# Editing a nanobody against a MarR family regulator

The target was a MarR family EPS-associated transcriptional regulator from Comamonadaceae.

Target sequence: MTAIAPFAAANVDAAAADQALHLEIHFKVMGLLQAKPDMSQRQMAKALGLSLGKTNFCVQALLAKGWLKLQNFSGNANKQAYAYLLTPEGIANKAQLTTRFLQRKQQEYVLLKAEIEALQREASSALQSHQSQP

Starting nanobody, numbered sequentially along the chain: EVQLQASGGGLVQAGGSLRLSCAASRSSLKIIIMGWYRQAPGKQRELVASITDDGETYYPDSVKGRFAISRDNAENTVYLQMNSLKPEDTAVYYCNTDNEDDEQFWGQGTQVTVSS

All structures were modeled, so every effect on binding is a prediction rather than a measurement.

## Mutant 1: Y58N

Y58N, in the binder's CDR2, was predicted to impair binding relative to the starting design. The tyrosine had rested against F57, Q60 and A61 on a target helix. The mutant could not be placed reliably, but asparagine was probably too small to cover that surface.

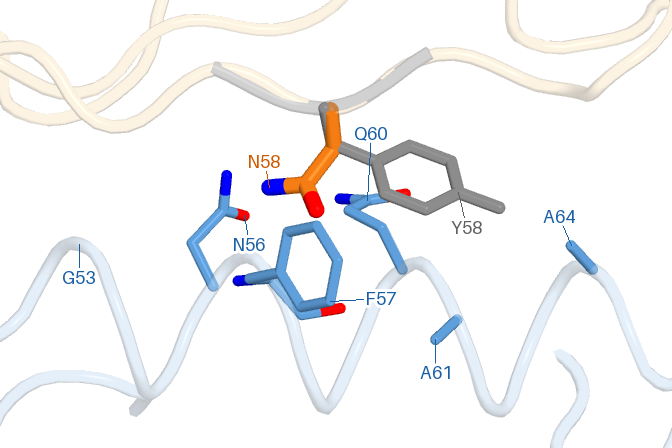
Y58N overlaid on the earlier pose, with the old side chain in gray, the new one in orange and target residues including F57, Q60 and A61 in blue. Only one of the repeated predictions is pictured each time, with dashes for its possible hydrogen bonds; only those that persist from model to model count as bonds in the text.

## Mutant 2: S50R

Predicted affinity was much lower with the CDR2 edit S50R. Serine had formed a hydrogen bond with target N56, whereas the mutant had no dependable binding mode. A site suited to a small hydroxyl group may have lacked room for arginine.

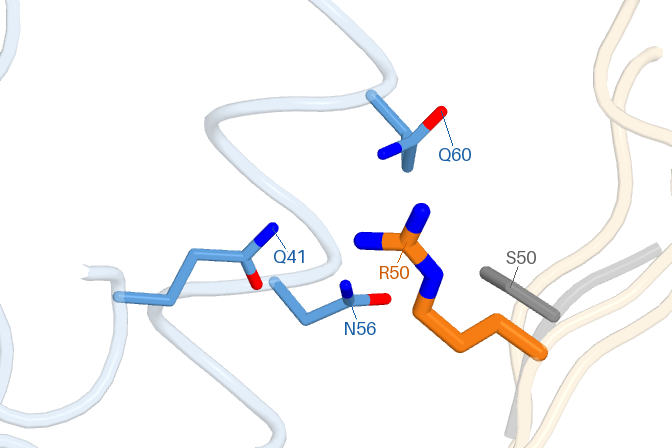
S50R beside target Q41, N56 and Q60.

## Mutant 3: E56W

The calculation strongly disfavored E56W, also in CDR2. The glutamate had lain against target G53, where the absence of a side chain lets a binder approach the helix closely. A rigid indole may have obstructed that approach, although its position remained uncertain.

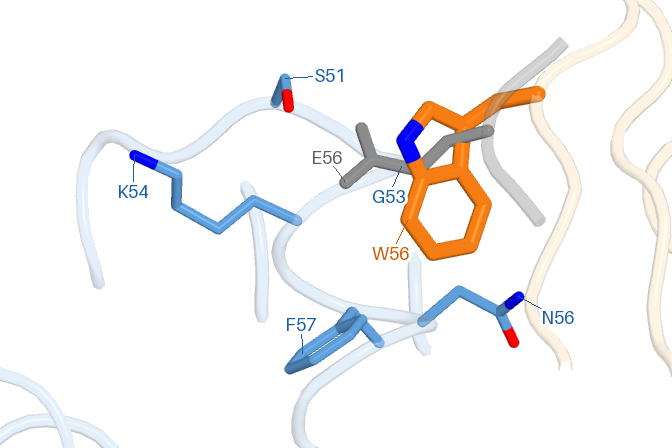
E56W with target G53, K54 and F57.

## Mutant 4: D102Y

In CDR3, D102Y was predicted to impair binding severely. Aspartate had contacted S40 in a target loop. Tyrosine removed a charge and added a large ring, and without a trustworthy model of the complex these effects could not be separated.

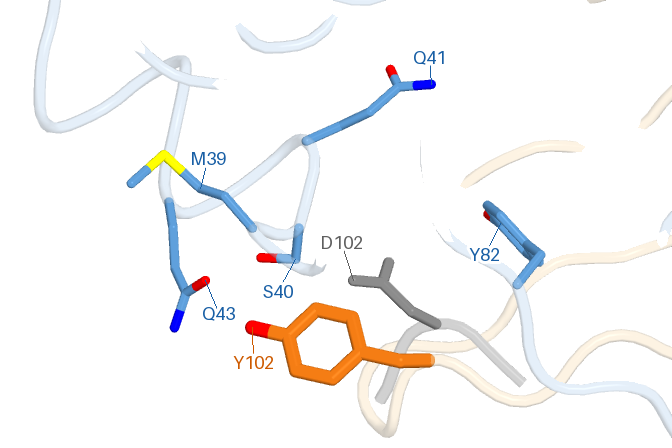
D102Y overlaid on the earlier pose, near target S40, Q43 and Y82.

## Mutant 5: E56A/F105N

Combining E56A in CDR2 with F105N in CDR3 lowered predicted affinity. The original side chains had touched target G53 and the target's N78 and K79, respectively. Both replacements offered less surface for contact, but the mutant's placement was unresolved and neither edit could be blamed individually.

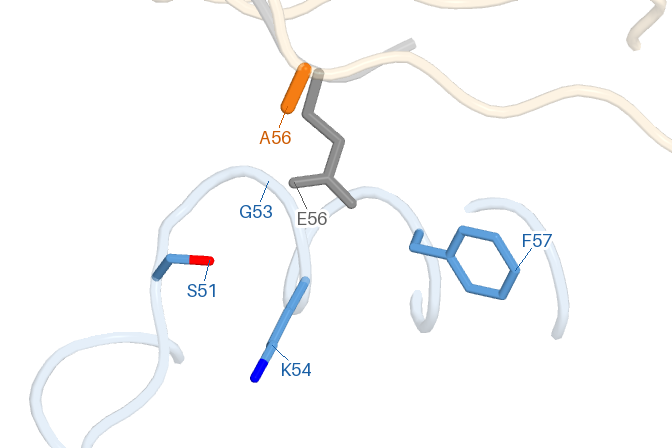
E56A near target S51, G53 and F57.

## Mutant 6: I33Y

The CDR1 edit I33Y was heavily disfavored by the calculation. Isoleucine had fitted against the target's helical residues Q41 and N56. No reliable arrangement emerged for tyrosine, whose longer, flat side chain may have been a poor match for that space.

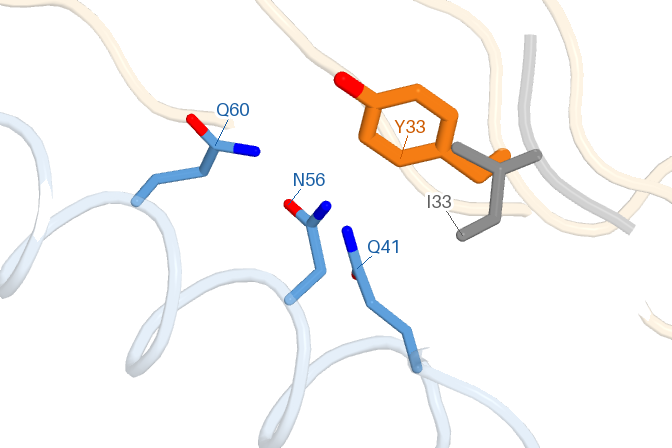
I33Y with target Q41, N56 and Q60.

## Mutant 7: E103P

With E103P in CDR3, predicted affinity was far lower. Glutamate had lain alongside target K79 and formed a salt bridge with it. The new contacts could not be established, but proline had no charge to offer. It may also have distorted the backbone next to binder Q104, which had paired with the backbone of target Q80.

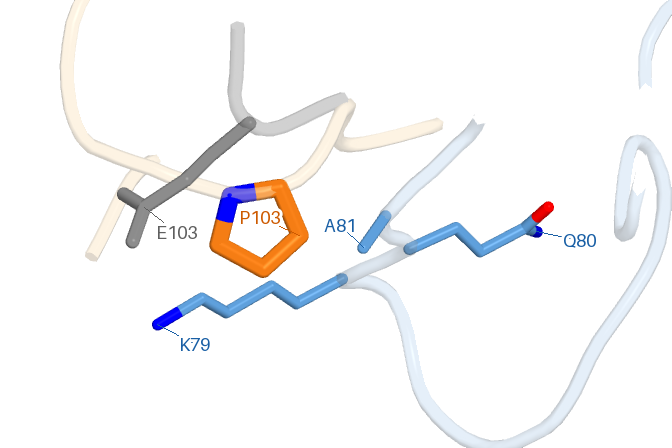
E103P overlaid on the earlier pose, beside target K79, Q80 and A81.

## Mutant 8: E103Y

At the same position, E103Y was predicted to improve binding. Tyrosine gave up the salt bridge but kept contact with target K79 and extended along the strand to Q80 and A81. Meanwhile, binder D101 formed its own salt bridge with K79, and binder Q104 gained a hydrogen bond to target N72.

The likely benefit was that the ring covered more of the strand while a nearby acid took over the charge pairing. E103Y was carried forward, and this mutant became the best design so far.

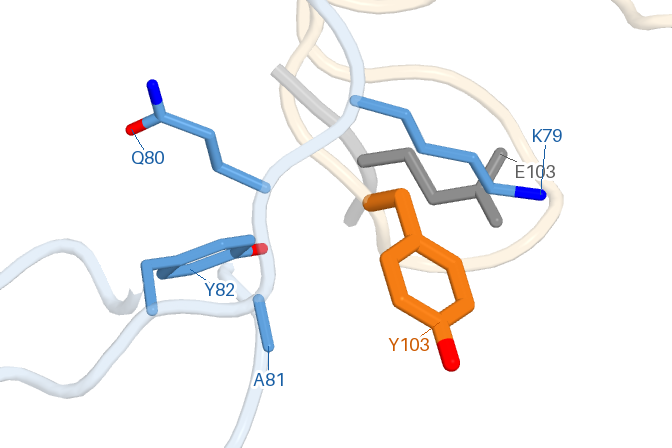
E103Y beside target K79, Q80, A81 and Y82.

## Mutant 9: D102L/F105N

The CDR3 pair D102L/F105N left predicted affinity about level with the best design so far. In that design, D102 had hydrogen bonded to target S40 and Q43 and formed a salt bridge with R42. Leucine instead contacted target D38, S40 and Y82, with a backbone hydrogen bond to Y82, while binder E100 took up a salt bridge with R42.

N105 only grazed target N78 and K79, and binder Q104 lost its bond to target N72. Gains and losses appeared to cancel, and neither edit was kept.

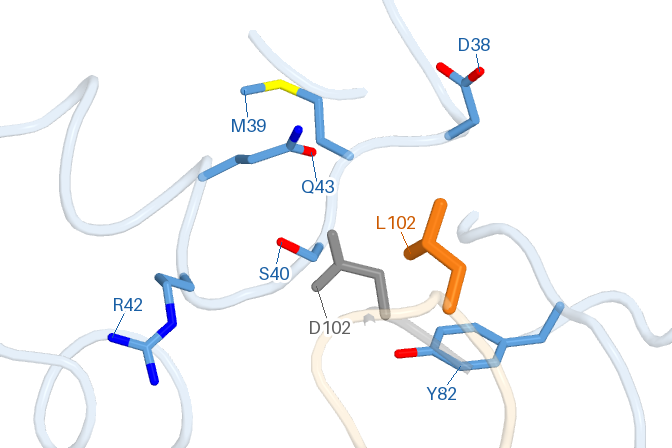
D102L among target D38, S40, R42 and Y82.

## Mutant 10: D102Q/Y103D

The calculation disfavored D102Q/Y103D. Glutamine formed hydrogen bonds to the target backbone at D38, S40 and Y82, but lacked the salt bridge to R42. Aspartate at 103 reached only target K79, and binder D101 lost its pairing with that lysine. The new hydrogen bonds apparently did not make up for the lost strand coverage and charge pairs, though each edit's share was unknown.

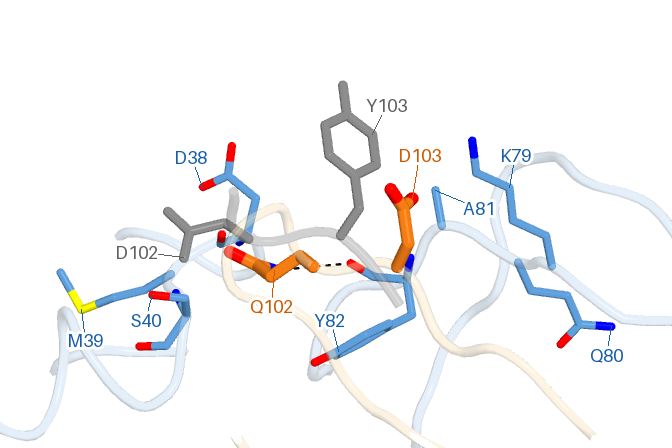
D102Q/Y103D with target D38, S40 and K79 through Y82.

## Mutant 11: Q104V

Predicted affinity fell with Q104V in CDR3. Valine preserved the backbone pairing with target Q80 and the contact with Y82, but could not hydrogen bond to N72. The salt bridge from binder D101 to target K79 also disappeared, as did the contact of binder Y103 with target Q80. Although binder W106 gained hydrogen bonds to target Q80 and Y82, the short, branched valine seemed to leave the loop less well seated.

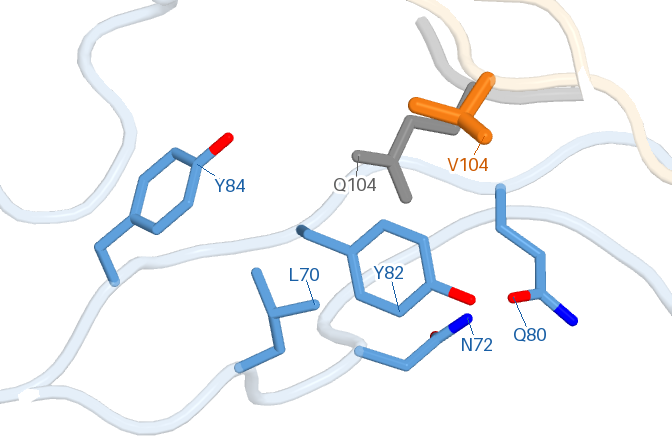
Q104V near target N72, Q80 and Y82.

## Mutant 12: F105G

A large impairment of binding was predicted for F105G. Phenylalanine had leaned on target N78 and K79, whereas glycine made no persistent contact. The links from binder D101 to target K79 and from binder Q104 to target N72 were lost too. Besides removing the ring, glycine may have loosened this stretch of CDR3, which could explain why asparagine had been tolerated here alongside D102L.

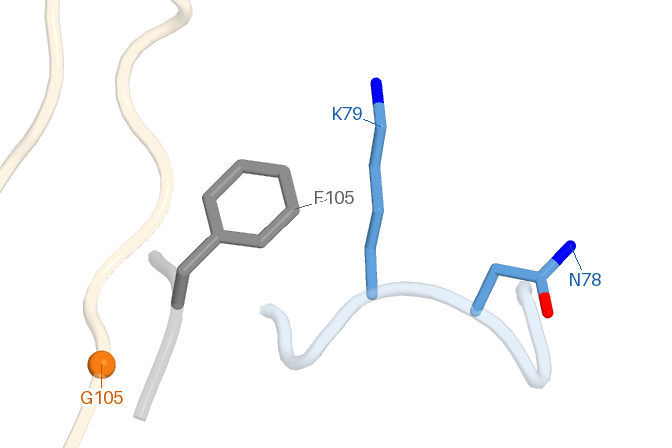
F105G beside target N78 and K79.

## Mutant 13: Q104M

Q104M made essentially no difference to predicted affinity. Like valine, methionine lost the hydrogen bond to target N72 while retaining the interactions with Q80 and Y82. Unlike valine, it reached target L70, so a hydrophobic contact may have compensated for the polar one. The edit was not carried forward.

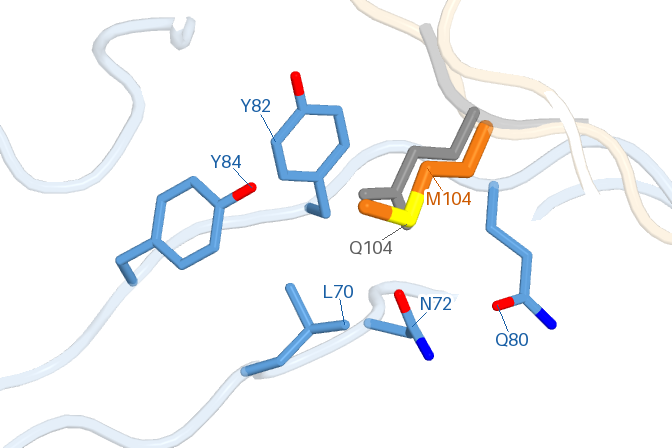
Q104M with target L70, N72, Q80 and Y82.

## Mutant 14: I33F/Y58A

Together, I33F in CDR1 and Y58A in CDR2 lowered predicted affinity sharply. I33 had contacted target Q41, L52 and N56, and Y58 had covered target F57, Q60 and A61. The mutant yielded no credible complex. Either edit could have been responsible, since a ring at 33 and a smaller residue at 58 had each been disfavored earlier.

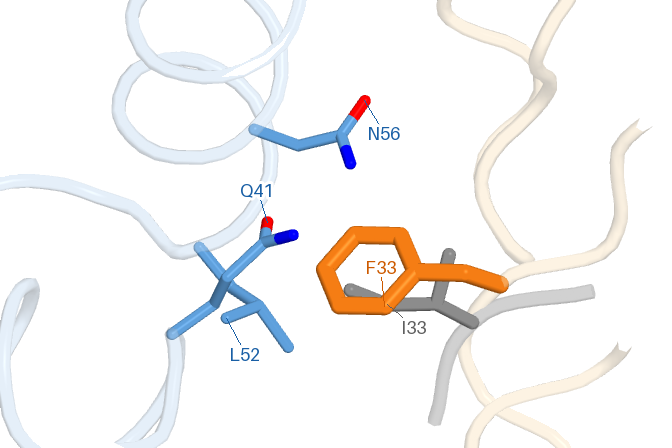
I33F near target Q41, L52 and N56.

## Mutant 15: T52R/Y103P

T52R/Y103P, spanning CDR2 and CDR3, was strongly disfavored by the calculation. The compact threonine had sat against target L52, G53 and N56, and the tyrosine along target K79 to A81. Arginine could have crowded the helix while proline gave up strand coverage, but the modeled complex was too uncertain to confirm either idea.

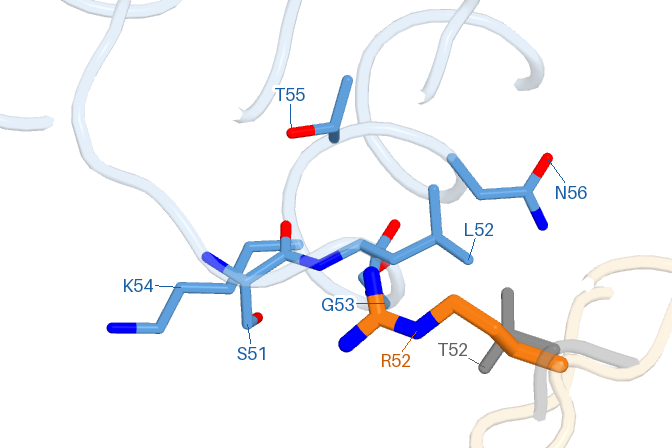
T52R overlaid on the earlier pose, beside target L52, G53 and N56.

## Mutant 16: I33S/Y103Q

Predicted affinity was much lower for I33S/Y103Q. Serine replaced the isoleucine's packing with a hydrogen bond to target N56, and glutamine only brushed target Q80. The binder shifted, picking up other helical contacts while its S50 and T52 lost their hold on target N56. This suggested that packing at 33, 103 or both had helped set its orientation.

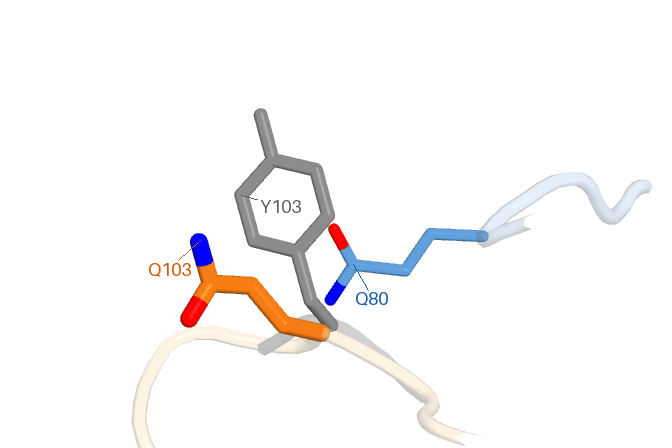
Y103Q near target Q80, with the earlier binder overlaid on the new pose.

## Mutant 17: I32D/F105W

I32D/F105W, spanning CDR1 and CDR3, was favored by the calculation. Aspartate kept the isoleucine's contacts with target R42 and L52 and added a salt bridge to R42. Tryptophan lay against target K79 but lacked the phenylalanine's contact with N78, and neighboring binder W106 gained a hydrogen bond to target Q80. Binder D101 lost its salt bridge to target K79, and binder D102 its packing against target S40.

Placing an acid next to the arginine was a plausible source of the gain, but neither edit was tested alone. Both joined E103Y in the best design so far.

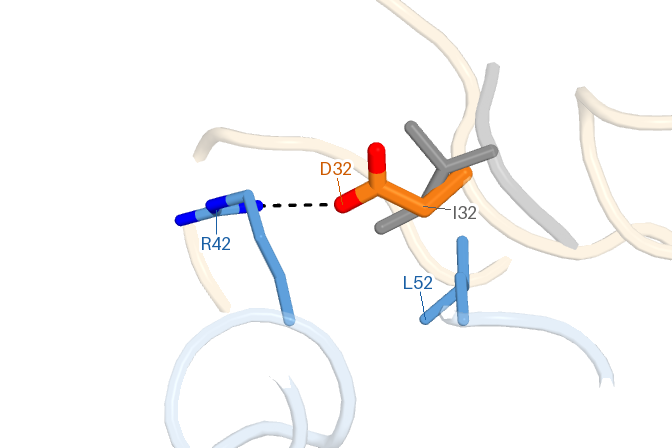
I32D beside target R42 and L52.

## Mutant 18: S50G

The CDR2 edit S50G was predicted to impair binding. Glycine lost the hydrogen bond to target N56 and made no lasting contact in its place, although binder D102 regained its packing against target S40. Taken with S50R, this suggested that the site needed both small size and a hydrogen bonding group. Serine was retained.

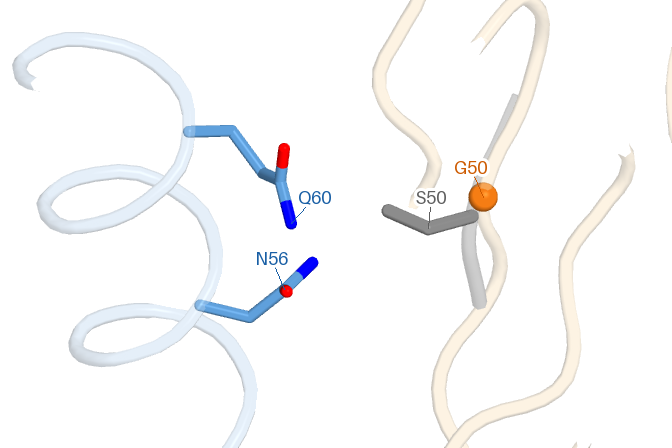
S50G with target N56 and Q60.

## The final design

The best design overall carried I32D/E103Y/F105W. Its predicted affinity was much higher than that of the starting nanobody, and its interface was modeled with moderate confidence.

Final sequence: EVQLQASGGGLVQAGGSLRLSCAASRSSLKIDIMGWYRQAPGKQRELVASITDDGETYYPDSVKGRFAISRDNAENTVYLQMNSLKPEDTAVYYCNTDNEDDYQWWGQGTQVTVSS

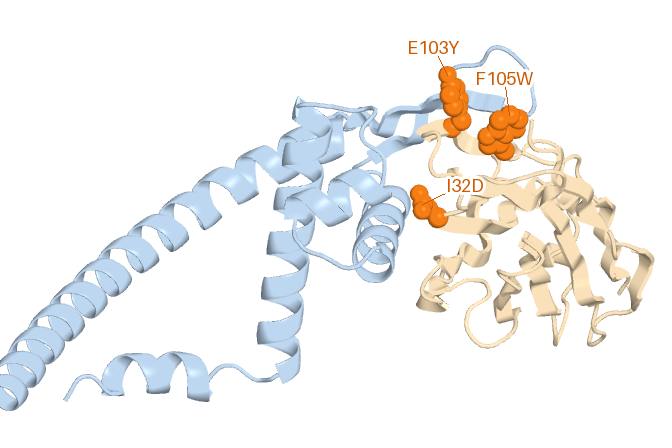
The final complex, with the target in pale blue, the binder in pale orange and the side chains changed by I32D/E103Y/F105W as orange spheres.

## What the predictions favored

Along target N78 to Y82, the predictions favored backbone pairing through binder Q104 and framework W106, supported by broad side chains. Tyrosine suited binder position 103, a long residue such as glutamine or methionine suited 104, and the leading designs kept an aromatic ring at 105. Near target R42, they favored an acidic binder surface, with D32 and D102 both forming salt bridges, although D32 was only assessed together with W105.

Against the target helix running through L52, N56 and Q60, the preferred binder residues were an aliphatic I33, a small polar S50, a compact T52 and an aromatic Y58, with E56 left in place.

The calculations argued against bulky replacements at binder positions 33, 50 and 56, tyrosine at 102, proline at 103, valine at 104, glycine at 50 or 105, and loss of the ring at 58. Arginine at 52 was also suspect, though only from a paired edit. New hydrogen bonds did not rescue predicted affinity in the mutants that gave up the tyrosine's coverage of the target strand.